Nanobody substitutions at a helical surface of VapC

The binder covers a mostly helical surface of the tRNA(fMet)-specific endonuclease VapC from Methanomicrobia, where aromatic and aliphatic side chains lie among charged ones. Every structure and outcome described here is computed, and none has been measured.

Target sequence, possibly one domain of the protein: MKSYKPMVAVDTSAIVKWFKIEENRESALKLRSWTEEGEITLVISAILPSECARGLKKAGWENKEIYEALDLLDRITNLCAIDLIPVDRLVVKSAQALVVEQNLYSADAIHAATAILTGSDFFVSSDAHHTKKSLEEYMENKGVKVLKLSEIERIEEE

Starting nanobody: QVQLVESGGGLVQAGGSLTLSCVASGRISSSYVFGWFRQAPGKEREFVAAIRLSSGSTNYADSVKGRFTISRDDAKNTVYLQMNSLKPEETAVYYCAADRFAVTPKLFLAAAYWGQGTQVTVSS

Predicted starting complex, target first:
Amino acid sequence: MKSYKPMVAVDTSAIVKWFKIEENRESALKLRSWTEEGEITLVISAILPSECARGLKKAGWENKEIYEALDLLDRITNLCAIDLIPVDRLVVKSAQALVVEQNLYSADAIHAATAILTGSDFFVSSDAHHTKKSLEEYMENKGVKVLKLSEIERIEEE
Amino acid sequence: QVQLVESGGGLVQAGGSLTLSCVASGRISSSYVFGWFRQAPGKEREFVAAIRLSSGSTNYADSVKGRFTISRDDAKNTVYLQMNSLKPEETAVYYCAADRFAVTPKLFLAAAYWGQGTQVTVSS
């Protein structure tokens, strides 16, 4: 009975592994292949590309290389099943509540709010990026299952 | 989905030759670029060679230019890497990768599809 395409929201910690060789990169690349093959719809905030640029800068990438990576991300976003979500007033207001109630950094709150407001089935972060248990429970009460990158095979189980 | 399987690795003496194969299956189109990368113990995965299926255009790392040749057999959906005049420092696991978006070797590391790798050992 579950024949619809899952909506999988991600934060920057998961997607930056497309460019950086880090732990659980295989799972991040699997998300990319599922997206390109139309097996999932990937949901990302409009802030994610800027955060990727920051991550690559910190990793010592040269400016030209960072711009080339951003162009690649743009091409994937435009040609594959990816919903790029603007940070509009509704997202901002929802993120503000998460900052206050869950004591989150603003960017983390924007990613979580994006997942909730789009009605995403899953929210995926890297294993090293802490997702508070209280936030996880809140998101699950809103219908968004929170997964670590190492757990993404559970997406297929639905 | 694209699946990639490498073969042809093994032990070879310095100065010797070896041919690697990458057999591709699944939805392959002329828009794909196929590439070879290698990773020595304790080092980062590095670009070796690539071929764009649409044009047949090839690109090589400076360290292998003139000694390695990438080629393809469209009937067998196979990409080859002919490695001549092998050096001990070229001992590594060699990976096949495929992508339709990457335009530089560094970005090819973001490739959507990778093989499991094949070990090449060059003895001195």

Numbering runs sequentially along each chain, without an antibody scheme. The nanobody makes contact mainly through CDR3: its F101 lies against target L72, I76 and L79, its L107 against target F19, A69 and L72, and its D99 forms a salt bridge with target R32. All substitutions are in the binder, and the running best begins as the starting nanobody.

1. Problem: Binder A111, in CDR3, only grazes target L29 and R32. What does A111Y do? Solution: The mutant is a poorer predicted binder and is dropped. The model cannot place it reliably, so there are no contacts to explain the loss.

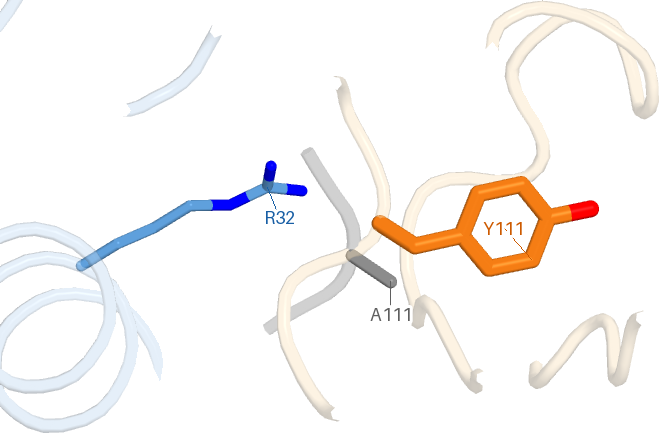
A111Y near target R32, with the old side chain gray, the new one orange and target residues blue. In every panel, a dashed line is a polar contact in that particular model; the discussion ignores those that don't recur across predictions.

2. Problem: Binder R27, in CDR1, has no stable contact with the target. How does R27T fare? Solution: It is expected to be a weaker binder, and arginine stays. The docking becomes uncertain, which the original contacts do not account for.

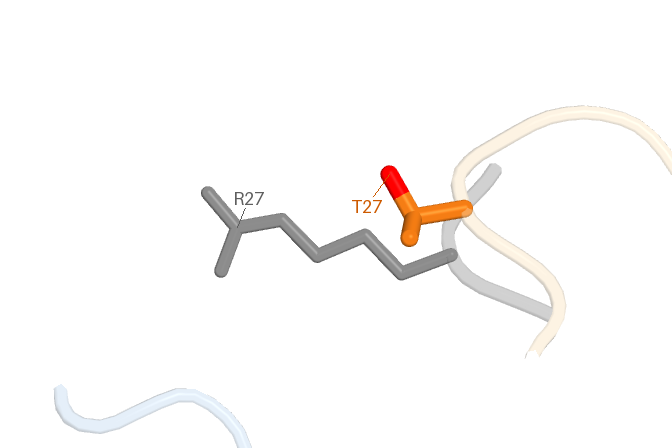
R27T, with no target residue near enough to draw.

3. Problem: In CDR3, binder R100 brushes target E36, R75 and C80, while A111 grazes L29 and R32. What follows from R100P with A111Y? Solution: The pair is computed to be unfavorable and is discarded. No dependable complex emerges. Proline restricts the backbone, but A111Y is unfavorable alone, so proline's share is unknown.

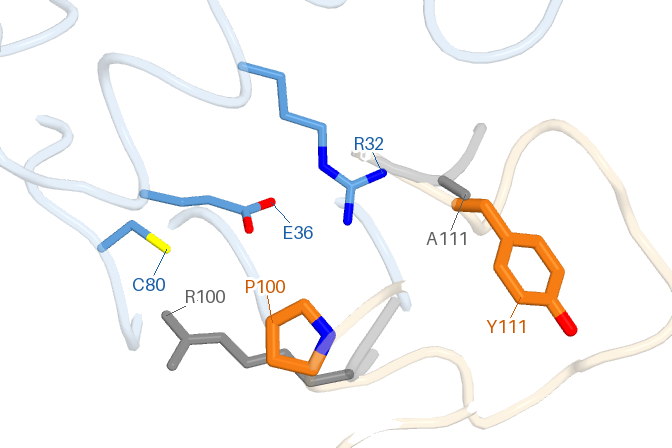
R100P and A111Y laid onto the earlier pose, with target R32, E36 and C80.

4. Problem: Binder V103, in CDR3, lightly touches target R75. What is the effect of V103F? Solution: Predicted binding weakens, so valine remains. The mutant's position on the target is unresolved. Possibly the loop depends on a compact, beta-branched residue here.

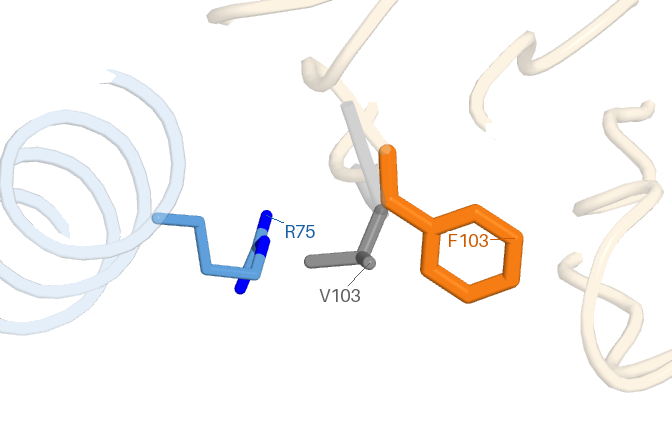
V103F beside target R75.

5. Problem: Binder V103 skims target R75, and A111 skims L29 and R32. What about V103L with A111Y? Solution: This is a poorer predicted binder, and the starting design stands. The placement is again unreliable, and with A111Y present, leucine cannot be judged separately.

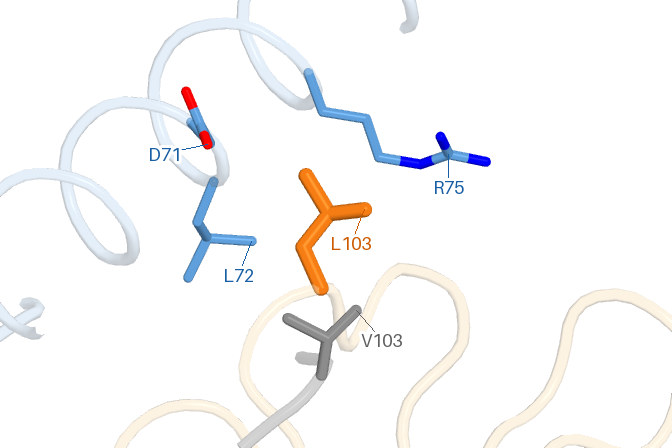
V103L with target D71, L72 and R75.

6. Problem: Binder A110, in CDR3, rests on target F19 and makes a backbone hydrogen bond to R32. How does A110F compare? Solution: It is expected to be a stronger binder and becomes the running best. F110 contacts target F19, K20, I21, R25 and W61, and its backbone now bonds to R25, replacing binder L109 in that role. Binder Y113 trades packing on target S33 for a hydrogen bond, and binder D99 is no longer close to the like charge of target E36. The ring probably covers nonpolar surface beyond alanine's reach.

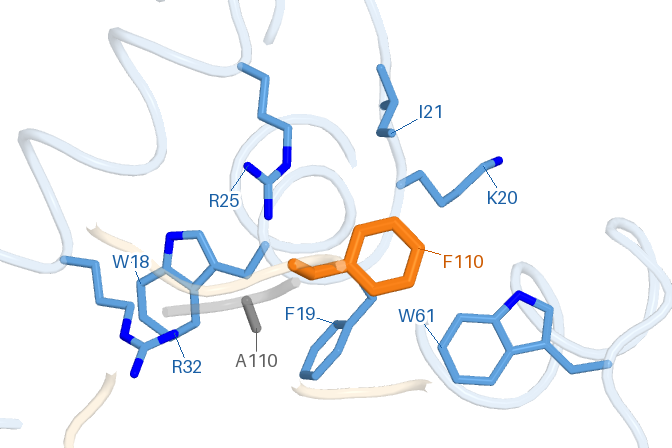
A110F among target F19, K20, I21, R25 and W61.

7. Problem: Binder Y113, in CDR3, hydrogen-bonds to target S33. What happens with Y113T? Solution: The substitution is computed to be unfavorable, and tyrosine is retained. T113 makes no lasting contact. Threonine also has a hydroxyl, but probably cannot extend it far enough.

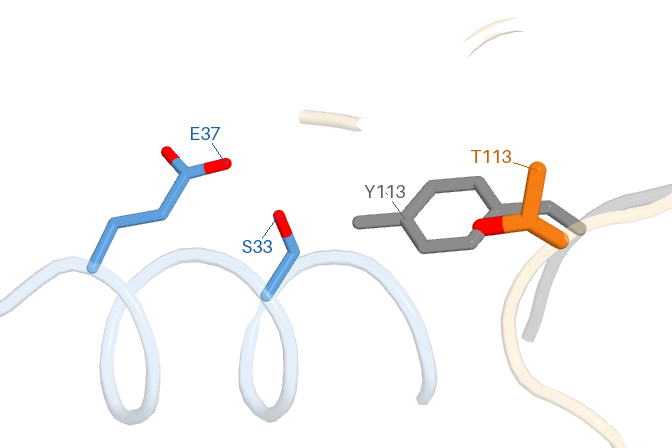
Y113T near target S33 and E37.

8. Problem: Binder F101 lies against target E36, L72, R75, I76, L79 and C80, with a backbone hydrogen bond to R75, while Y113 bonds to S33. How do F101Y and Y113V fare together? Solution: The mutant is a far poorer predicted binder and is set aside. It has no trustworthy binding geometry. One substitution adds a hydroxyl at a largely nonpolar patch and the other removes a hydrogen-bonding group, so either could contribute.

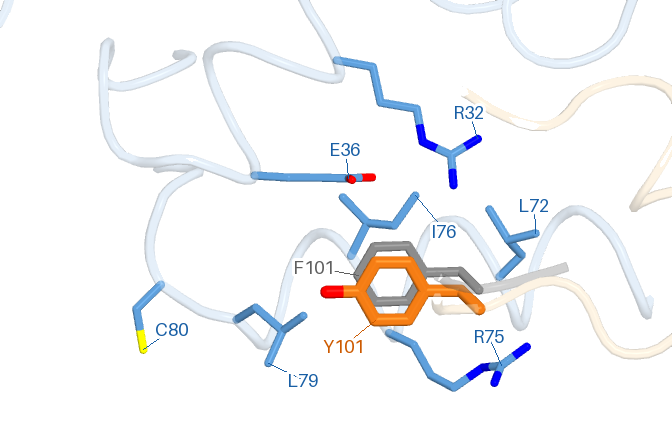
F101Y with target E36, L72, R75, I76, L79 and C80.

9. Problem: In the running best, binder R27 lies against target E37 and forms a salt bridge with E39. What does R27K do? Solution: Predicted binding is about the same, and the running best is unchanged. K27 keeps the E37 contact without the salt bridge, suggesting that this charge pair contributes little.

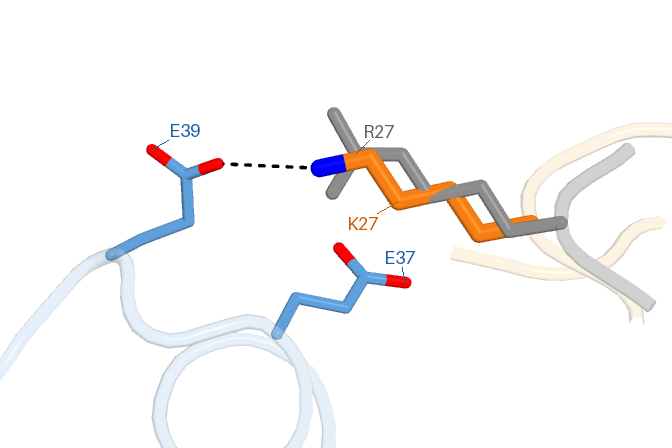
R27K beside target E37 and E39.

10. Problem: Binder L109, in CDR3, now has no consistent target contact. What comes of L109Q? Solution: The mutant is a far better predicted binder and takes over as the running best. Q109 also stays clear of the target. Elsewhere, binder T104 gains a hydrogen bond to target E68, while the binder loses its K106 salt bridge to E65 and its Y113 bond to S33. These changes do not readily explain so large a gain. A polar side chain may suit an exposed position and let the loop settle differently.

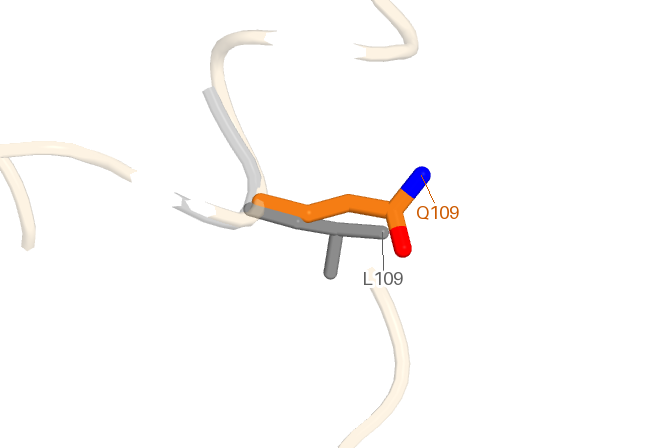
L109Q, with no target residue close enough to show.

11. Problem: Binder D99 pairs with target R32, and Y113 now hydrogen-bonds to target E36. What is the result of D99Y with Y113H? Solution: A much weaker binder is expected, and neither substitution is kept. The model finds no convincing arrangement. Removing the charge opposite R32 is a plausible cause, but it cannot be separated from shortening residue 113.

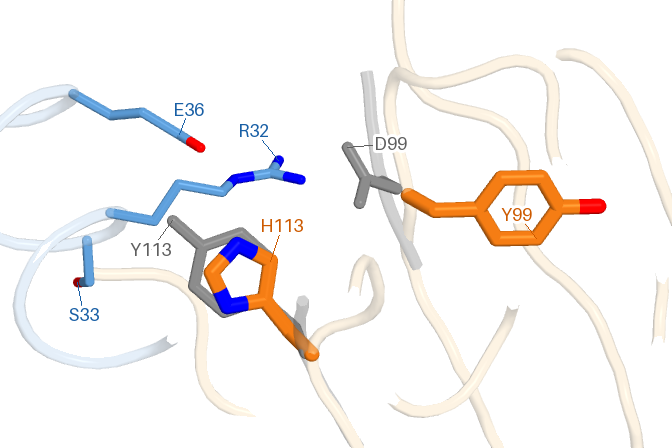
D99Y and Y113H laid onto the earlier pose, with target R32, S33 and E36.

12. Problem: Binder R27 now just brushes target E37, and A112, in CDR3, rests against target R32. How does R27T with A112L compare? Solution: The pair is computed to be favorable, and both enter the running best. T27 makes no stable contact, while L112 spreads across target L29, R32 and S33. Leucine suits another leucine and the aliphatic stem of arginine, so this packing may explain the gain, though A112L is never tested alone.

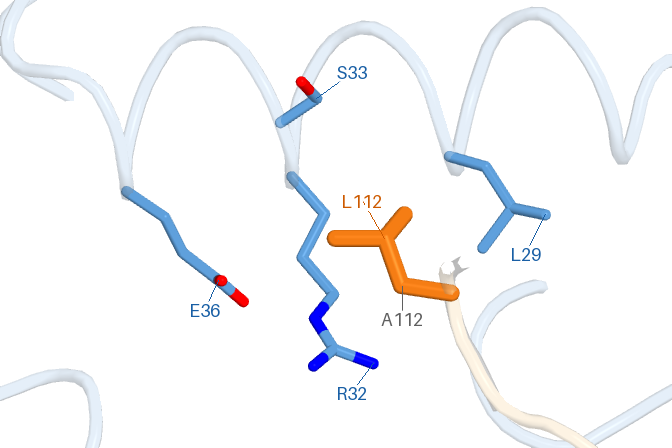
A112L with target L29, R32, S33 and E36.

13. Problem: Binder T104, in CDR3, both hydrogen-bonds to target E68 and packs against it. What does T104S do? Solution: It gives a poorer predicted binder, so threonine stays. S104 preserves the bond but loses the packing. Threonine's methyl group may improve the fit or steady the loop.

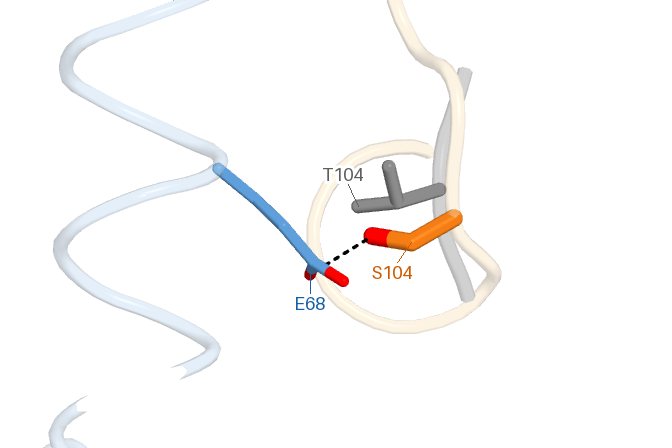
T104S beside target E68.

14. Problem: Binder F101 sits against target E36, L72, R75, I76, L79 and C80. What is the effect of F101Y alone? Solution: It is computed to be strongly unfavorable and is rejected. Y101 touches the same residues, so the contacts alone do not explain the drop. Its hydroxyl may crowd the patch or be shielded from water without a bonding partner.

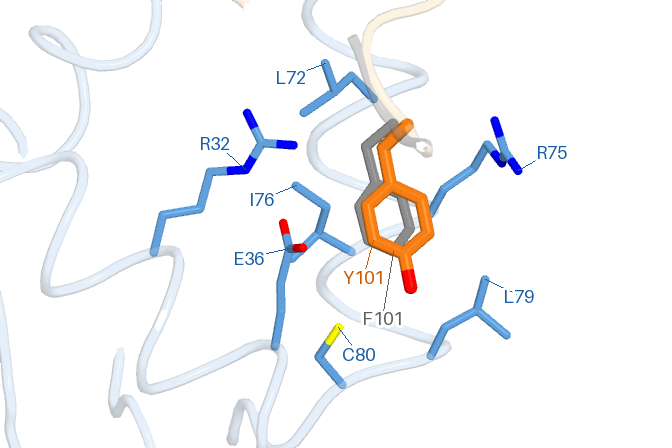
F101Y against target E36, L72, R75, I76, L79 and C80.

15. Problem: Binder T104 bonds to and lies against target E68, while A111 has no persistent contact. What about T104S with A111Y? Solution: The mutant is expected to be a weaker binder, and the running best holds. S104 keeps both interactions and Y111 gains none, but the nanobody shifts. Binder L107 leaves target F19 and meets E65, binder F108 and Q109 reach target I21 and F19 respectively, and binder K106 comes off W61 and E65. The new contacts apparently do not compensate, and each substitution is also unfavorable when tested alone.

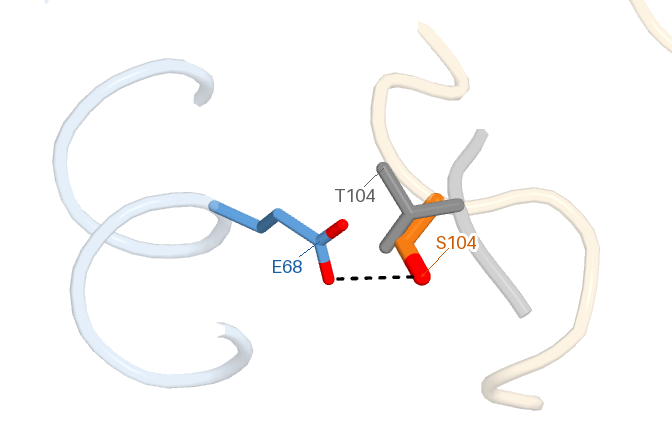
T104S next to target E68.

16. Problem: Binder K106, in CDR3, lies along target W61 and E65. F110 contacts target F19, K20, I21, R25 and W61, and its backbone bonds to R25. How do K106Y and F110E fare? Solution: This is a much poorer predicted binder and is not carried forward. It cannot be docked with confidence. A carboxylate probably suits the aromatic patch badly despite the basic residues nearby, although K106Y may contribute too.

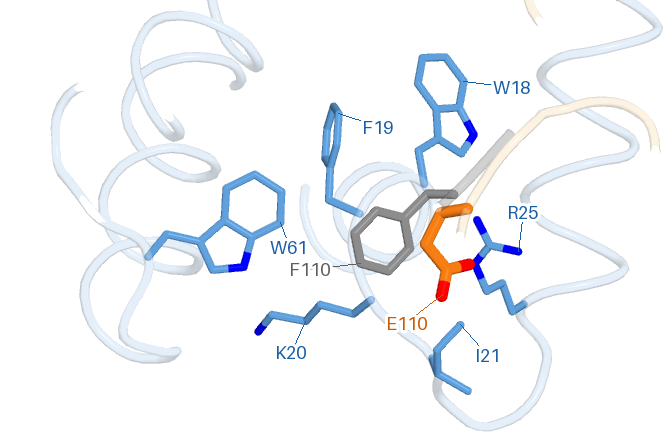
F110E laid onto the earlier pose, with target F19, K20, I21, R25 and W61.

17. Problem: Binder F101 covers the target patch around L72, I76 and L79, while its neighbor A102 grazes R32 and L72. What follows from F101G with A102G? Solution: The pair is computed to be highly unfavorable and is dropped. G101 only skims target L72, G102 only skims E68, and binder R52 comes near the like charge of target R75. Lost ring packing is a likely cause, perhaps compounded by repulsion and a more flexible loop.

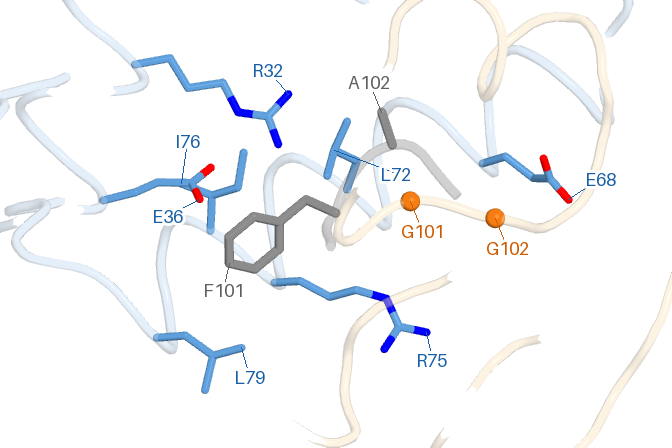
F101G and A102G with target E68, L72, R75, I76 and L79.

18. Problem: Binder K106 rests along target W61 and E65. What does K106R do? Solution: It is expected to be a far weaker binder, so lysine stays. R106 still lies against E65 and adds a salt bridge to it, but loses W61. Lysine's aliphatic chain against the tryptophan may matter more than the charge pair.

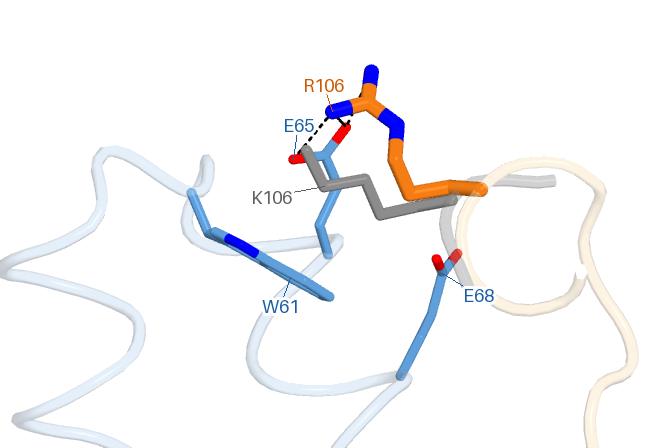
K106R with target W61, E65 and E68.

The overall best is mutant 12, carrying R27T, L109Q, A110F and A112L. It is a far better predicted binder than the starting nanobody, and its modelled interface has moderate confidence.

Final nanobody: QVQLVESGGGLVQAGGSLTLSCVASGTISSSYVFGWFRQAPGKEREFVAAIRLSSGSTNYADSVKGRFTISRDDAKNTVYLQMNSLKPEETAVYYCAADRFAVTPKLFQFALYWGQGTQVTVSS

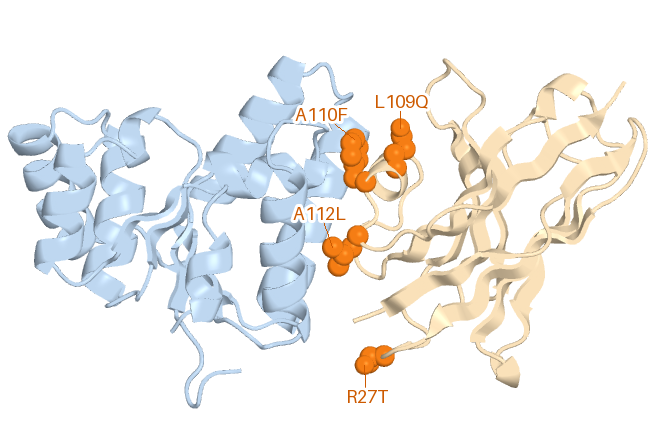
The final complex, with the target pale blue, the binder pale orange and side chains that differ from the start as orange spheres.

On this target, the predictions favor a CDR3 that covers the nonpolar patches: phenylalanine at binder position 101 against target L72, I76 and L79, and phenylalanine at 110 against F19, I21 and W61. Binder L107 lies on target F19, W61, A69 and L72, though no substitution tests it. Leucine at 112, introduced together with R27T, adds packing around target L29 and R32.

Around these, the predictions favor lysine at binder position 106 along target W61, threonine at 104 bonding to E68, and glutamine over leucine at 109, away from the target. Binder D99 and R100 form salt bridges with target R32 and E36 in the final model, but neither is tested alone.

The predictions disfavor tyrosine at 101 or 111, phenylalanine at 103, serine at 104, arginine at 106 and threonine at 113. Glycines at 101 and 102 and glutamate at 110 fare badly in paired substitutions. Similar chemistry is no guarantee here: an added hydroxyl at 101, or a salt bridge gained at the expense of packing at 106, comes with a large loss in predicted binding.